A minibinder for a Nocardia DUF4352 protein

The surface this binder covers is an exposed strand of a DUF4352 domain-containing protein from Nocardia, a neighboring stretch of basic residues, and part of the leucine-rich N-terminal segment. All structures and outcomes here come from computation, and none has been measured.

The target sequence is: MRRLLLLLLLLPTACGTDAPPVAPPPPPAPTAYVRTPQDCAKLTVTASTVEPGIGYILGTHAEWLPKGQFIRIRVAIVNTDNTFHTTRPADYQLDDTADAAHPPSVDAMAIKRQPTELTLGAGNRLEMDLWYDIPPNTGPRQLRDAVCATIIPLPS

The starting binder, 87 residues long, is: MTAQFIVDRGGDETAQLTIEEKDGKIVNVTASLFEGSNVMNVEITEDGELKIYDEELDKRLSKEEKEEIKEEVLEAAREELEEYLRR

Here is the predicted structure of the unmutated complex.
């Protein structure tokens, strides 16, 4: 049985500490939040798992309930270029089986510590979760990068 | 190469792992371990040294607790890397 929970209870404060150096490859990304055509061309996004019908997620102080259902989609983002590229998870829309489009749930993404902006160094790969809140009588059909106009198929 | 994994650990726990790998071996792991509002930032070097980036926490944790943290972070890193390499 892992003891991460008990070890974290020993922390003296709830306010994040100074971040360690992340394993260091990256020079800083461009500070702008505007994605470029090269970001679209050089970042490959794939979906590996889909978990629909999640009835709640746990936050710091309480359960968070969806308006309909939470859907978790695991994605991998790979920078195929020799320089840094930036993407924004909020641009990845979920198209449902009724042809409605949904942005990621801001609350679920925050509660689950998913990033709002990503800069990937040359050849680097990131795996993360995208969380959606959609009506209970529909289901996930595909992801779509709304900025790059690319379709990210969901796994069967 | 460098691969990053943001992993839901269940409950209100999230791990953000940055794994530096060379020739199939882990060279470095940097981890942010979240539980609710709490975070612990650590690094495990190739030699197996655990660095905790909070000096107060580092002083407070026992040798046994630090070994447990290191073991858990390494196990998580190996699980993610093995799954990635299997694909």
């Amino acid at each position: 049985m892992r003891r991460l929970l008990l070890l974290l209870l020993l922390l003296p404060t709830a306010c994040g500490t100074d971040a360690p150096p992340v394993a260091p490859p990256p020079p800083p990304a461009p500070t702008a939040y505007v994605r470029t055509p090269q970001d679209c061309a050089k970042l490959t996004v794939t979906a590996s798992t889909v978990e629909p019908g999640i009835g709640y997620i746990l936050g710091t102080h309480a359960e968070w309930l969806p308006k309909g259902q939470f859907i978790r989609i695991r994605v991998a983002i790979v920078n195929t270029d020799n320089t840094f590229h930036t993407t924004r998870p909020a641009d990845y829309q979920l198209d449902d089986t009724a042809d409605a489009a949904h942005p990621p749930s801001v609350d679920a993404m925050a509660i689950k510590r998913q990033p709002t902006e990503l800069t990937l160094g040359a050849g680097n790969r990131l795996e993360m979760d995208l969380w959606y809140d959609i009506p209970p009588n529909t289901g996930p059909r595909q992801l779509r990068d709304a900025v790059c106009a690319t379709i990210i198929p969901l796994p069967s | 190469m460098t691969a990053q994994f943001i992993v839901d650990r269940g409950g209100d726990e999230t791990a953000q792992l940055t794994i530096e790998e060379k020739d199939g071996k882990i060279v470095n792991v940097t981890a942010s371990l979240f539980e609710g509002s709490n975070v612990m930032n650590v690094e495990i070097t190739e030699d197996g040294e655990l660095k905790i980036y909070d000096e107060e926490l580092d002083k407070r944790l026992s040798k046994e607790e630090k070994e447990e943290i290191k073991e858990e972070v390494l196990e998580a890193a190996r699980e993610e890397l093995e799954e990635y390499l299997r694909r």

The binder's first strand pairs with the target's strand at R125 to E127, while nearby loops meet the target's K112 and R113. Each design is built on and compared with the working design, the best so far.

What happens with E to A at binder position 72? Predicted binding stays about the same. The glutamate, in the second helix, rests against the target's R2 and L4 and hydrogen bonds to the L4 backbone. Alanine keeps only the L4 packing, so the other contacts appear dispensable. The working design keeps E72.

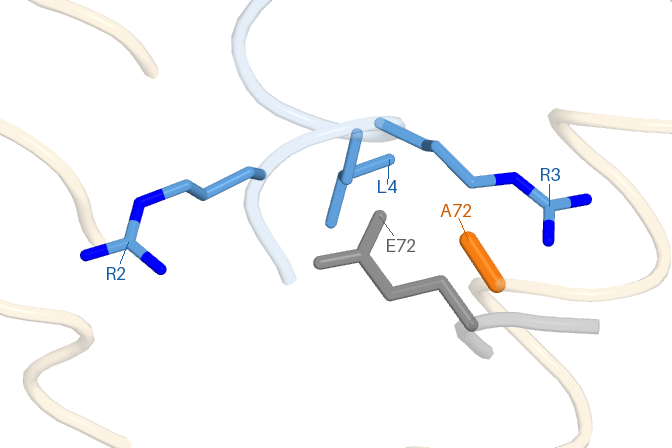
E to A at position 72 near target R2, R3 and L4, with the old side chain gray, the new one orange and the target's residues blue. In every panel, a dashed line is a polar contact in that particular model; some don't hold up in repeat predictions, and the text doesn't count them.

What about Y to I at position 84, near that helix's end? This replacement is predicted to strengthen binding greatly and enters the working design. Both side chains lie against the target's R125, but the pose shifts. Binder T2 now pairs with the R125 backbone, D12 and T14 form polar contacts with target R113, and M40 leaves target L8. The smaller side chain may let the binder settle closer along the strand.

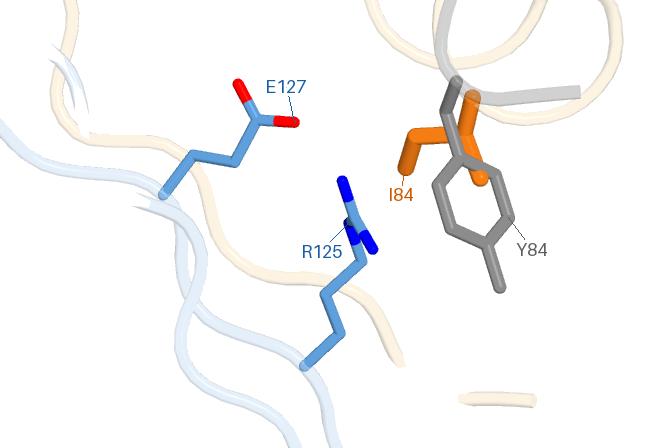
Y to I at position 84, with target R125 and E127.

How does Q to I at position 4 fare? It is predicted to strengthen binding, and it is carried forward. Either residue in this first-strand position makes backbone hydrogen bonds with target R125 and E127 and packs against L126. Isoleucine favors strands and plausibly suits that leucine better than a polar amide does. The gain comes despite a shift that separates binder D12 from target G59 and breaks its salt bridge with R113.

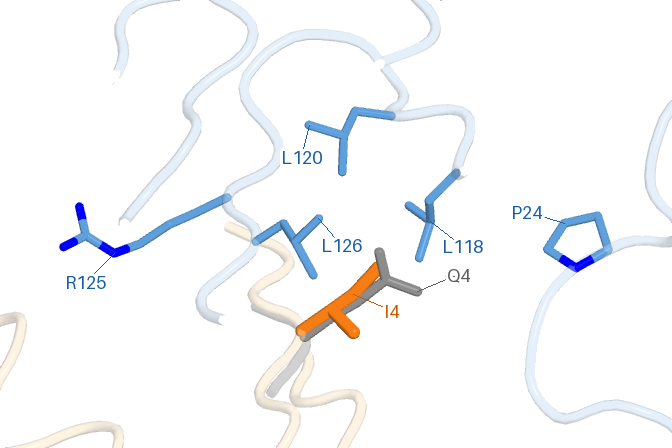
Q to I at position 4, with target L118, L120, R125 and L126.

What does D to F at position 12 do? Binding is predicted to weaken sharply, so D12 stays. The aspartate sits in a loop and hydrogen bonds through its backbone to target R113, whereas phenylalanine finds no lasting partner. As the pose moves, binder I6 loses target M128 and T14 loses its bond to R113, though E13 gains a salt bridge there. A bulky ring may distort this loop.

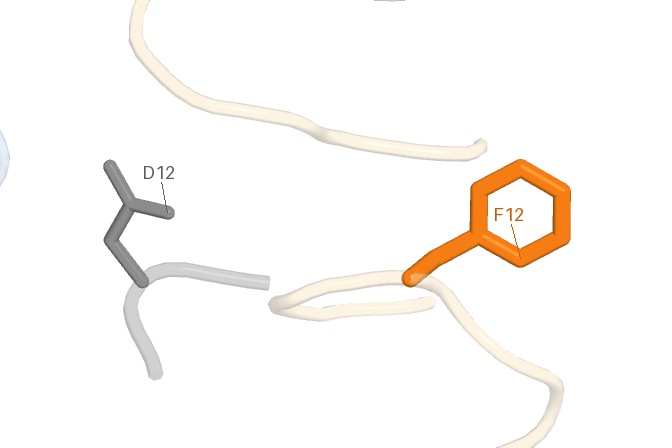
D to F at position 12, with the old binder laid onto the new pose and no target residue close enough to draw.

And F to Q at position 5? It is predicted to weaken binding severely and is dropped. The phenylalanine lies against target E127 in the middle of the paired strand. With glutamine, the binder cannot be placed reliably, which suggests that the ring supports the pairing or the binder's own fold.

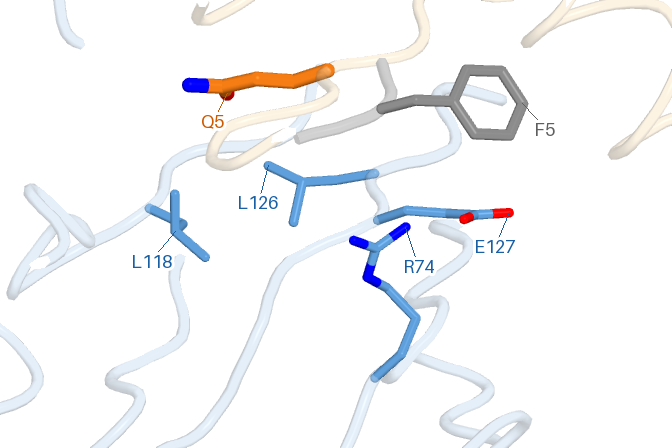
F to Q at position 5, with target R74, L126 and E127.

What follows from Y to K at position 53? Binding is predicted to hold about level, and the tyrosine stays. In its loop it leans on target P20, a contact lysine does not keep. Binder D12 gains bonds to target T60 and R113 while I6 loses L126, so these changes may offset one another.

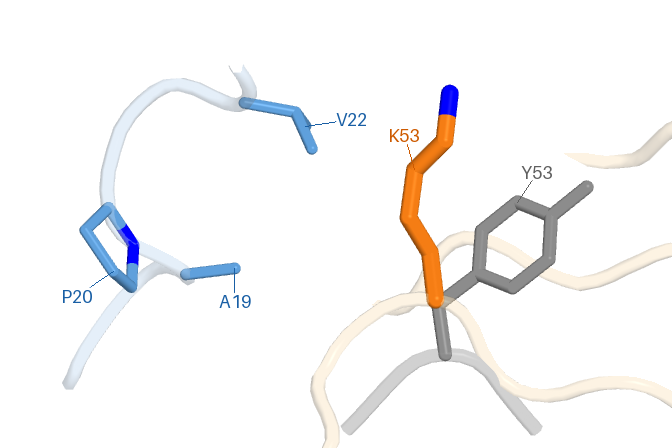
Y to K at position 53, with target A19, P20 and V22.

How about I to R at position 4 together with D to R at position 12? The pair is predicted to weaken binding greatly, and neither is kept. No dependable pose remains to show the earlier contacts with the target strand and R113. One arginine replaces a hydrophobic partner of target L126 and the other brings positive charge toward R113, so either could be responsible.

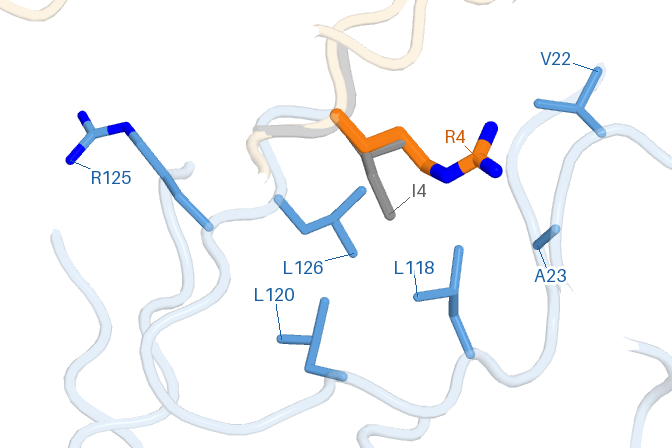
I to R at position 4, laid onto the earlier pose, with target L118, L120, R125 and L126.

Where does T to Y at position 18 lead? Predicted binding hardly changes, and T18 remains. This second-strand threonine has no steady partner, while tyrosine grazes target V22 and L118. In the shifted pose, binder T2, I4 and I6 pick up target N124, L118 and Q114, respectively. However, I6 gives up L126, and D12 and T14 lose hydrogen bonds to R113, in what looks like an even trade.

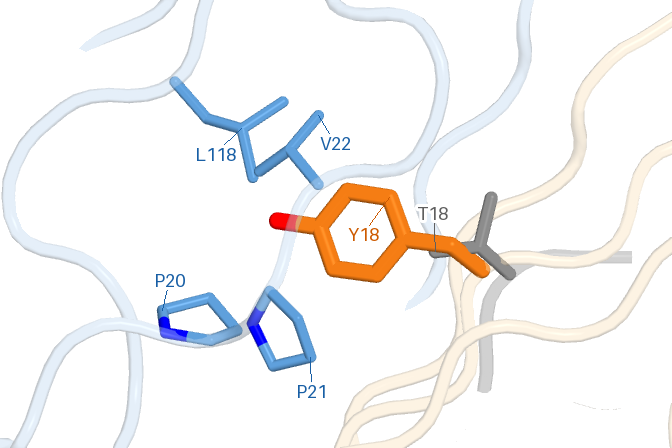
T to Y at position 18, with target P21, V22 and L118.

What comes of E to D at position 35 with I to L at position 69? These conservative replacements leave predicted binding much as it is and are set aside. Position 35, in the third strand, still brushes target R113 and swaps a faint contact with L8 for one with L9. In the second helix, leucine just reaches target L4, where isoleucine has no stable contact. Binder D12 gains contacts with target G59 and T60, to no clear benefit.

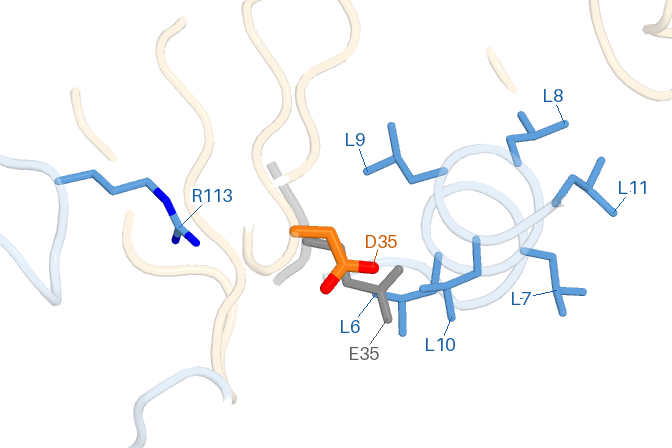
E to D at position 35, with target L8, L9 and R113.

And E to Y at position 65 with I to T at position 69? A large weakening of binding is predicted, and both are discarded. Neither original helix residue holds the target steadily in the working design, yet the new complex is too uncertain to interpret. Contacts do not explain this, although a disturbed binder helix might.

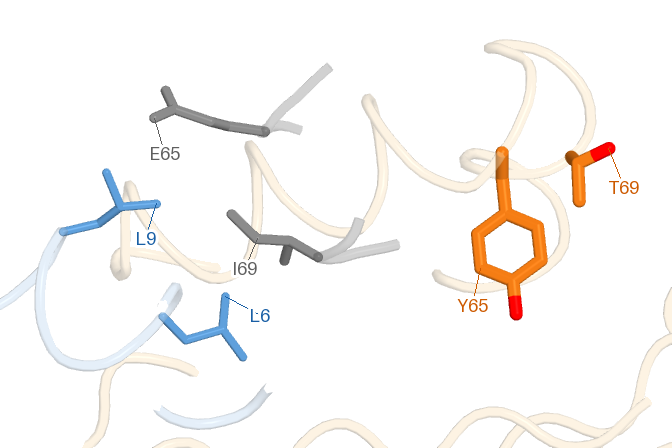
E to Y at position 65 and I to T at position 69, laid onto the earlier pose, with target L6 and L9.

What about D to I at position 12? This is predicted to weaken binding drastically, so aspartate is retained. Its backbone bond to target R113 gives way to a complex with no trustworthy arrangement. Together with the phenylalanine result, this suggests that the loop needs a small polar residue, perhaps for its shape as much as its charge.

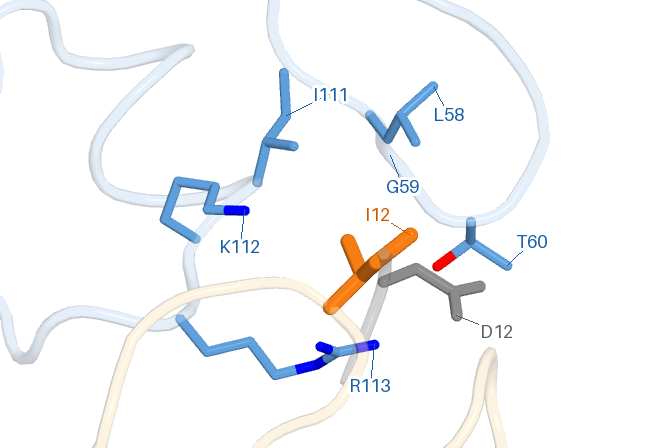
D to I at position 12, laid onto the earlier pose, with target G59, T60, K112 and R113.

How does N to I at position 41 turn out? No real change in binding is predicted, and N41 stays. The fourth-strand asparagine skims target D18 and A19, while isoleucine packs against P21 and A23, and binder D12 regains target G59. Extra hydrophobic contact with this proline-rich stretch seems to add little.

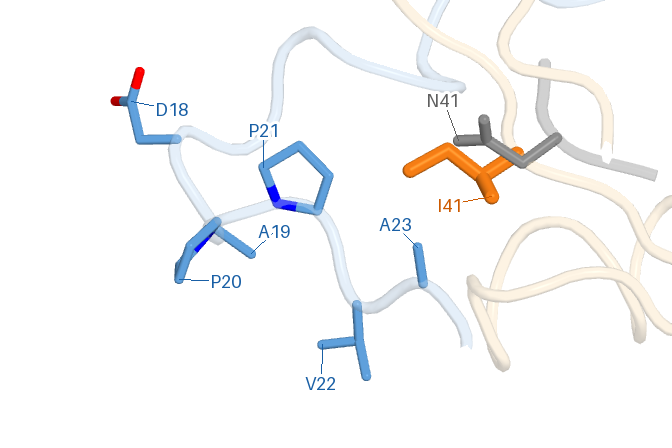
N to I at position 41, with target D18, A19, P21 and A23.

What happens with F to D at position 34 and L to V at position 57? Together they are predicted to weaken binding a great deal, and neither is adopted. The third-strand phenylalanine packs against target R113, which aspartate hardly reaches despite its opposite charge. The pose shifts, binder T14 and G36 lose their bonds to R113, and I6 loses target L126. Lost packing is a plausible cause, but position 57, in the first helix, could affect the fold even though neither residue there holds the target.

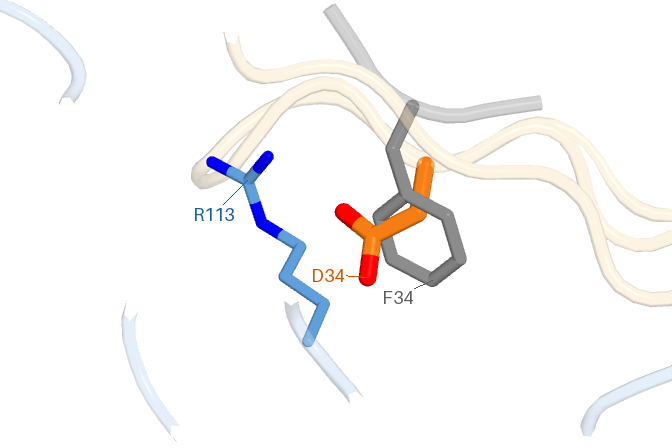
F to D at position 34, with target R113.

What about F to M at position 34 and M to L at position 40? This pair is predicted to strengthen binding, and both join the working design. Methionine keeps the packing against target R113, and its flexible chain may fit the arginine well. Position 40, in the fourth strand, has no steady target contact before or after. Binder D12 gains target G59, and E80 moves away from the like-charged target E127. Neither replacement can be credited alone.

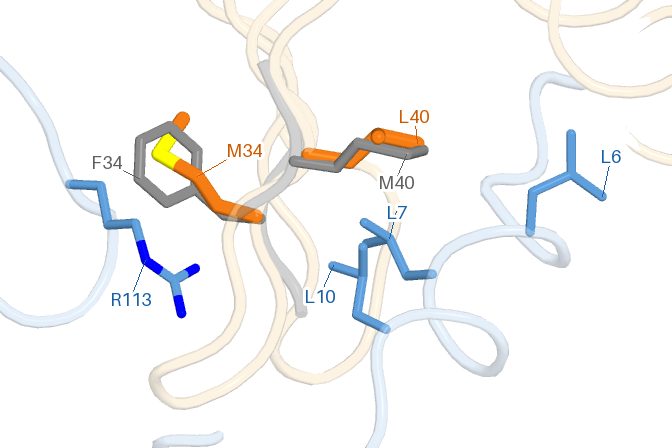
F to M at position 34 and M to L at position 40, with target L7, L10 and R113.

How do E to V at position 13 and E to R at position 35 fare? They are predicted to weaken binding markedly, so both glutamates stay. Each of these strand residues lightly touches target R113, whereas valine packs on target L5 and L8, and arginine on L8. The pose shifts, and binder E72 gains a salt bridge with target R3 while G36 loses its backbone bond to R113. Removing negative charge near R113 may cost more than the new contacts return.

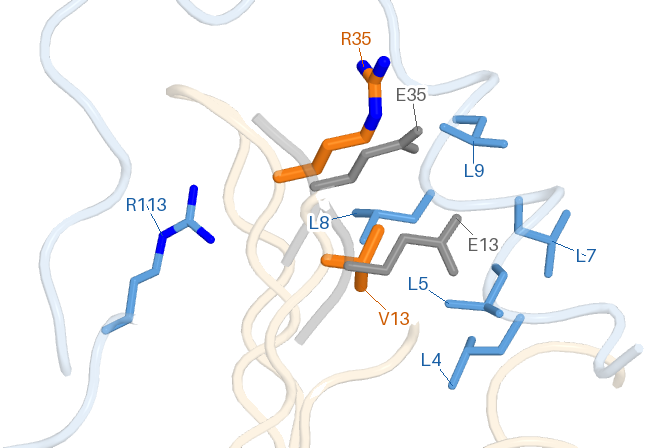
E to V at position 13 and E to R at position 35, with target L5, L8 and R113.

What does I to V at position 4 do? The replacement is predicted to weaken binding, and isoleucine stays. Valine keeps the backbone bonds to target R125 and E127 and still meets L126, but being one carbon smaller, it may cover that leucine less fully. Binder E80 also returns close to target E127, a possible source of repulsion.

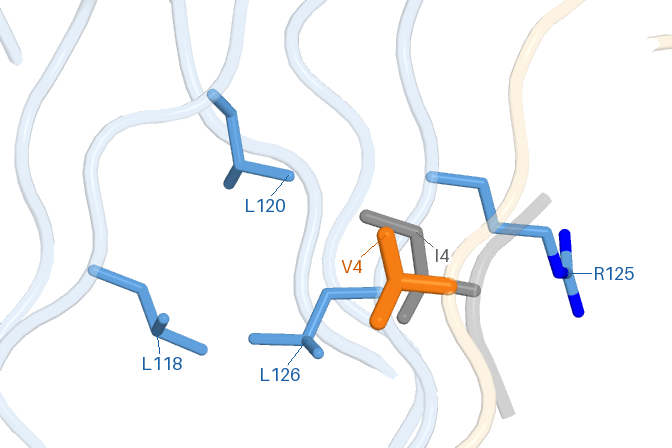
I to V at position 4, with target L118, L120, R125 and L126.

The best design overall carries I4, M34, L40 and I84. It is predicted to bind far more strongly than the starting binder, with a confidently modelled interface.

Its sequence is: MTAIFIVDRGGDETAQLTIEEKDGKIVNVTASLMEGSNVLNVEITEDGELKIYDEELDKRLSKEEKEEIKEEVLEAAREELEEILRR

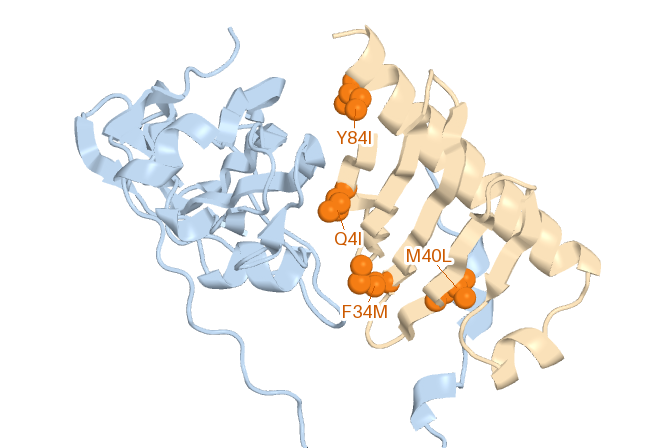
The final complex, with the target pale blue, the binder pale orange and the side chains that differ from the start as orange spheres.

For this target, the predictions favor a binder whose positions 2 to 6 pair along the target strand at R125 to E127. They prefer isoleucine to glutamine or valine at position 4, against target L126, and phenylalanine to glutamine at position 5. I6 adds hydrophobic packing on target P115, L126 and M128. At position 84, compact isoleucine suits target R125 better than tyrosine does.

The other anchor is target K112 and R113, held by binder D8, G11, D12, T14, M34 and G36. Here the predictions favor aspartate at position 12 and a sizable nonpolar side chain at position 34. They argue against bulky hydrophobic residues at position 12 and, less directly, against stripping acidic residues from around R113. Added contacts with the target's N-terminal leucines or proline-rich stretch bring no predicted gain in these designs.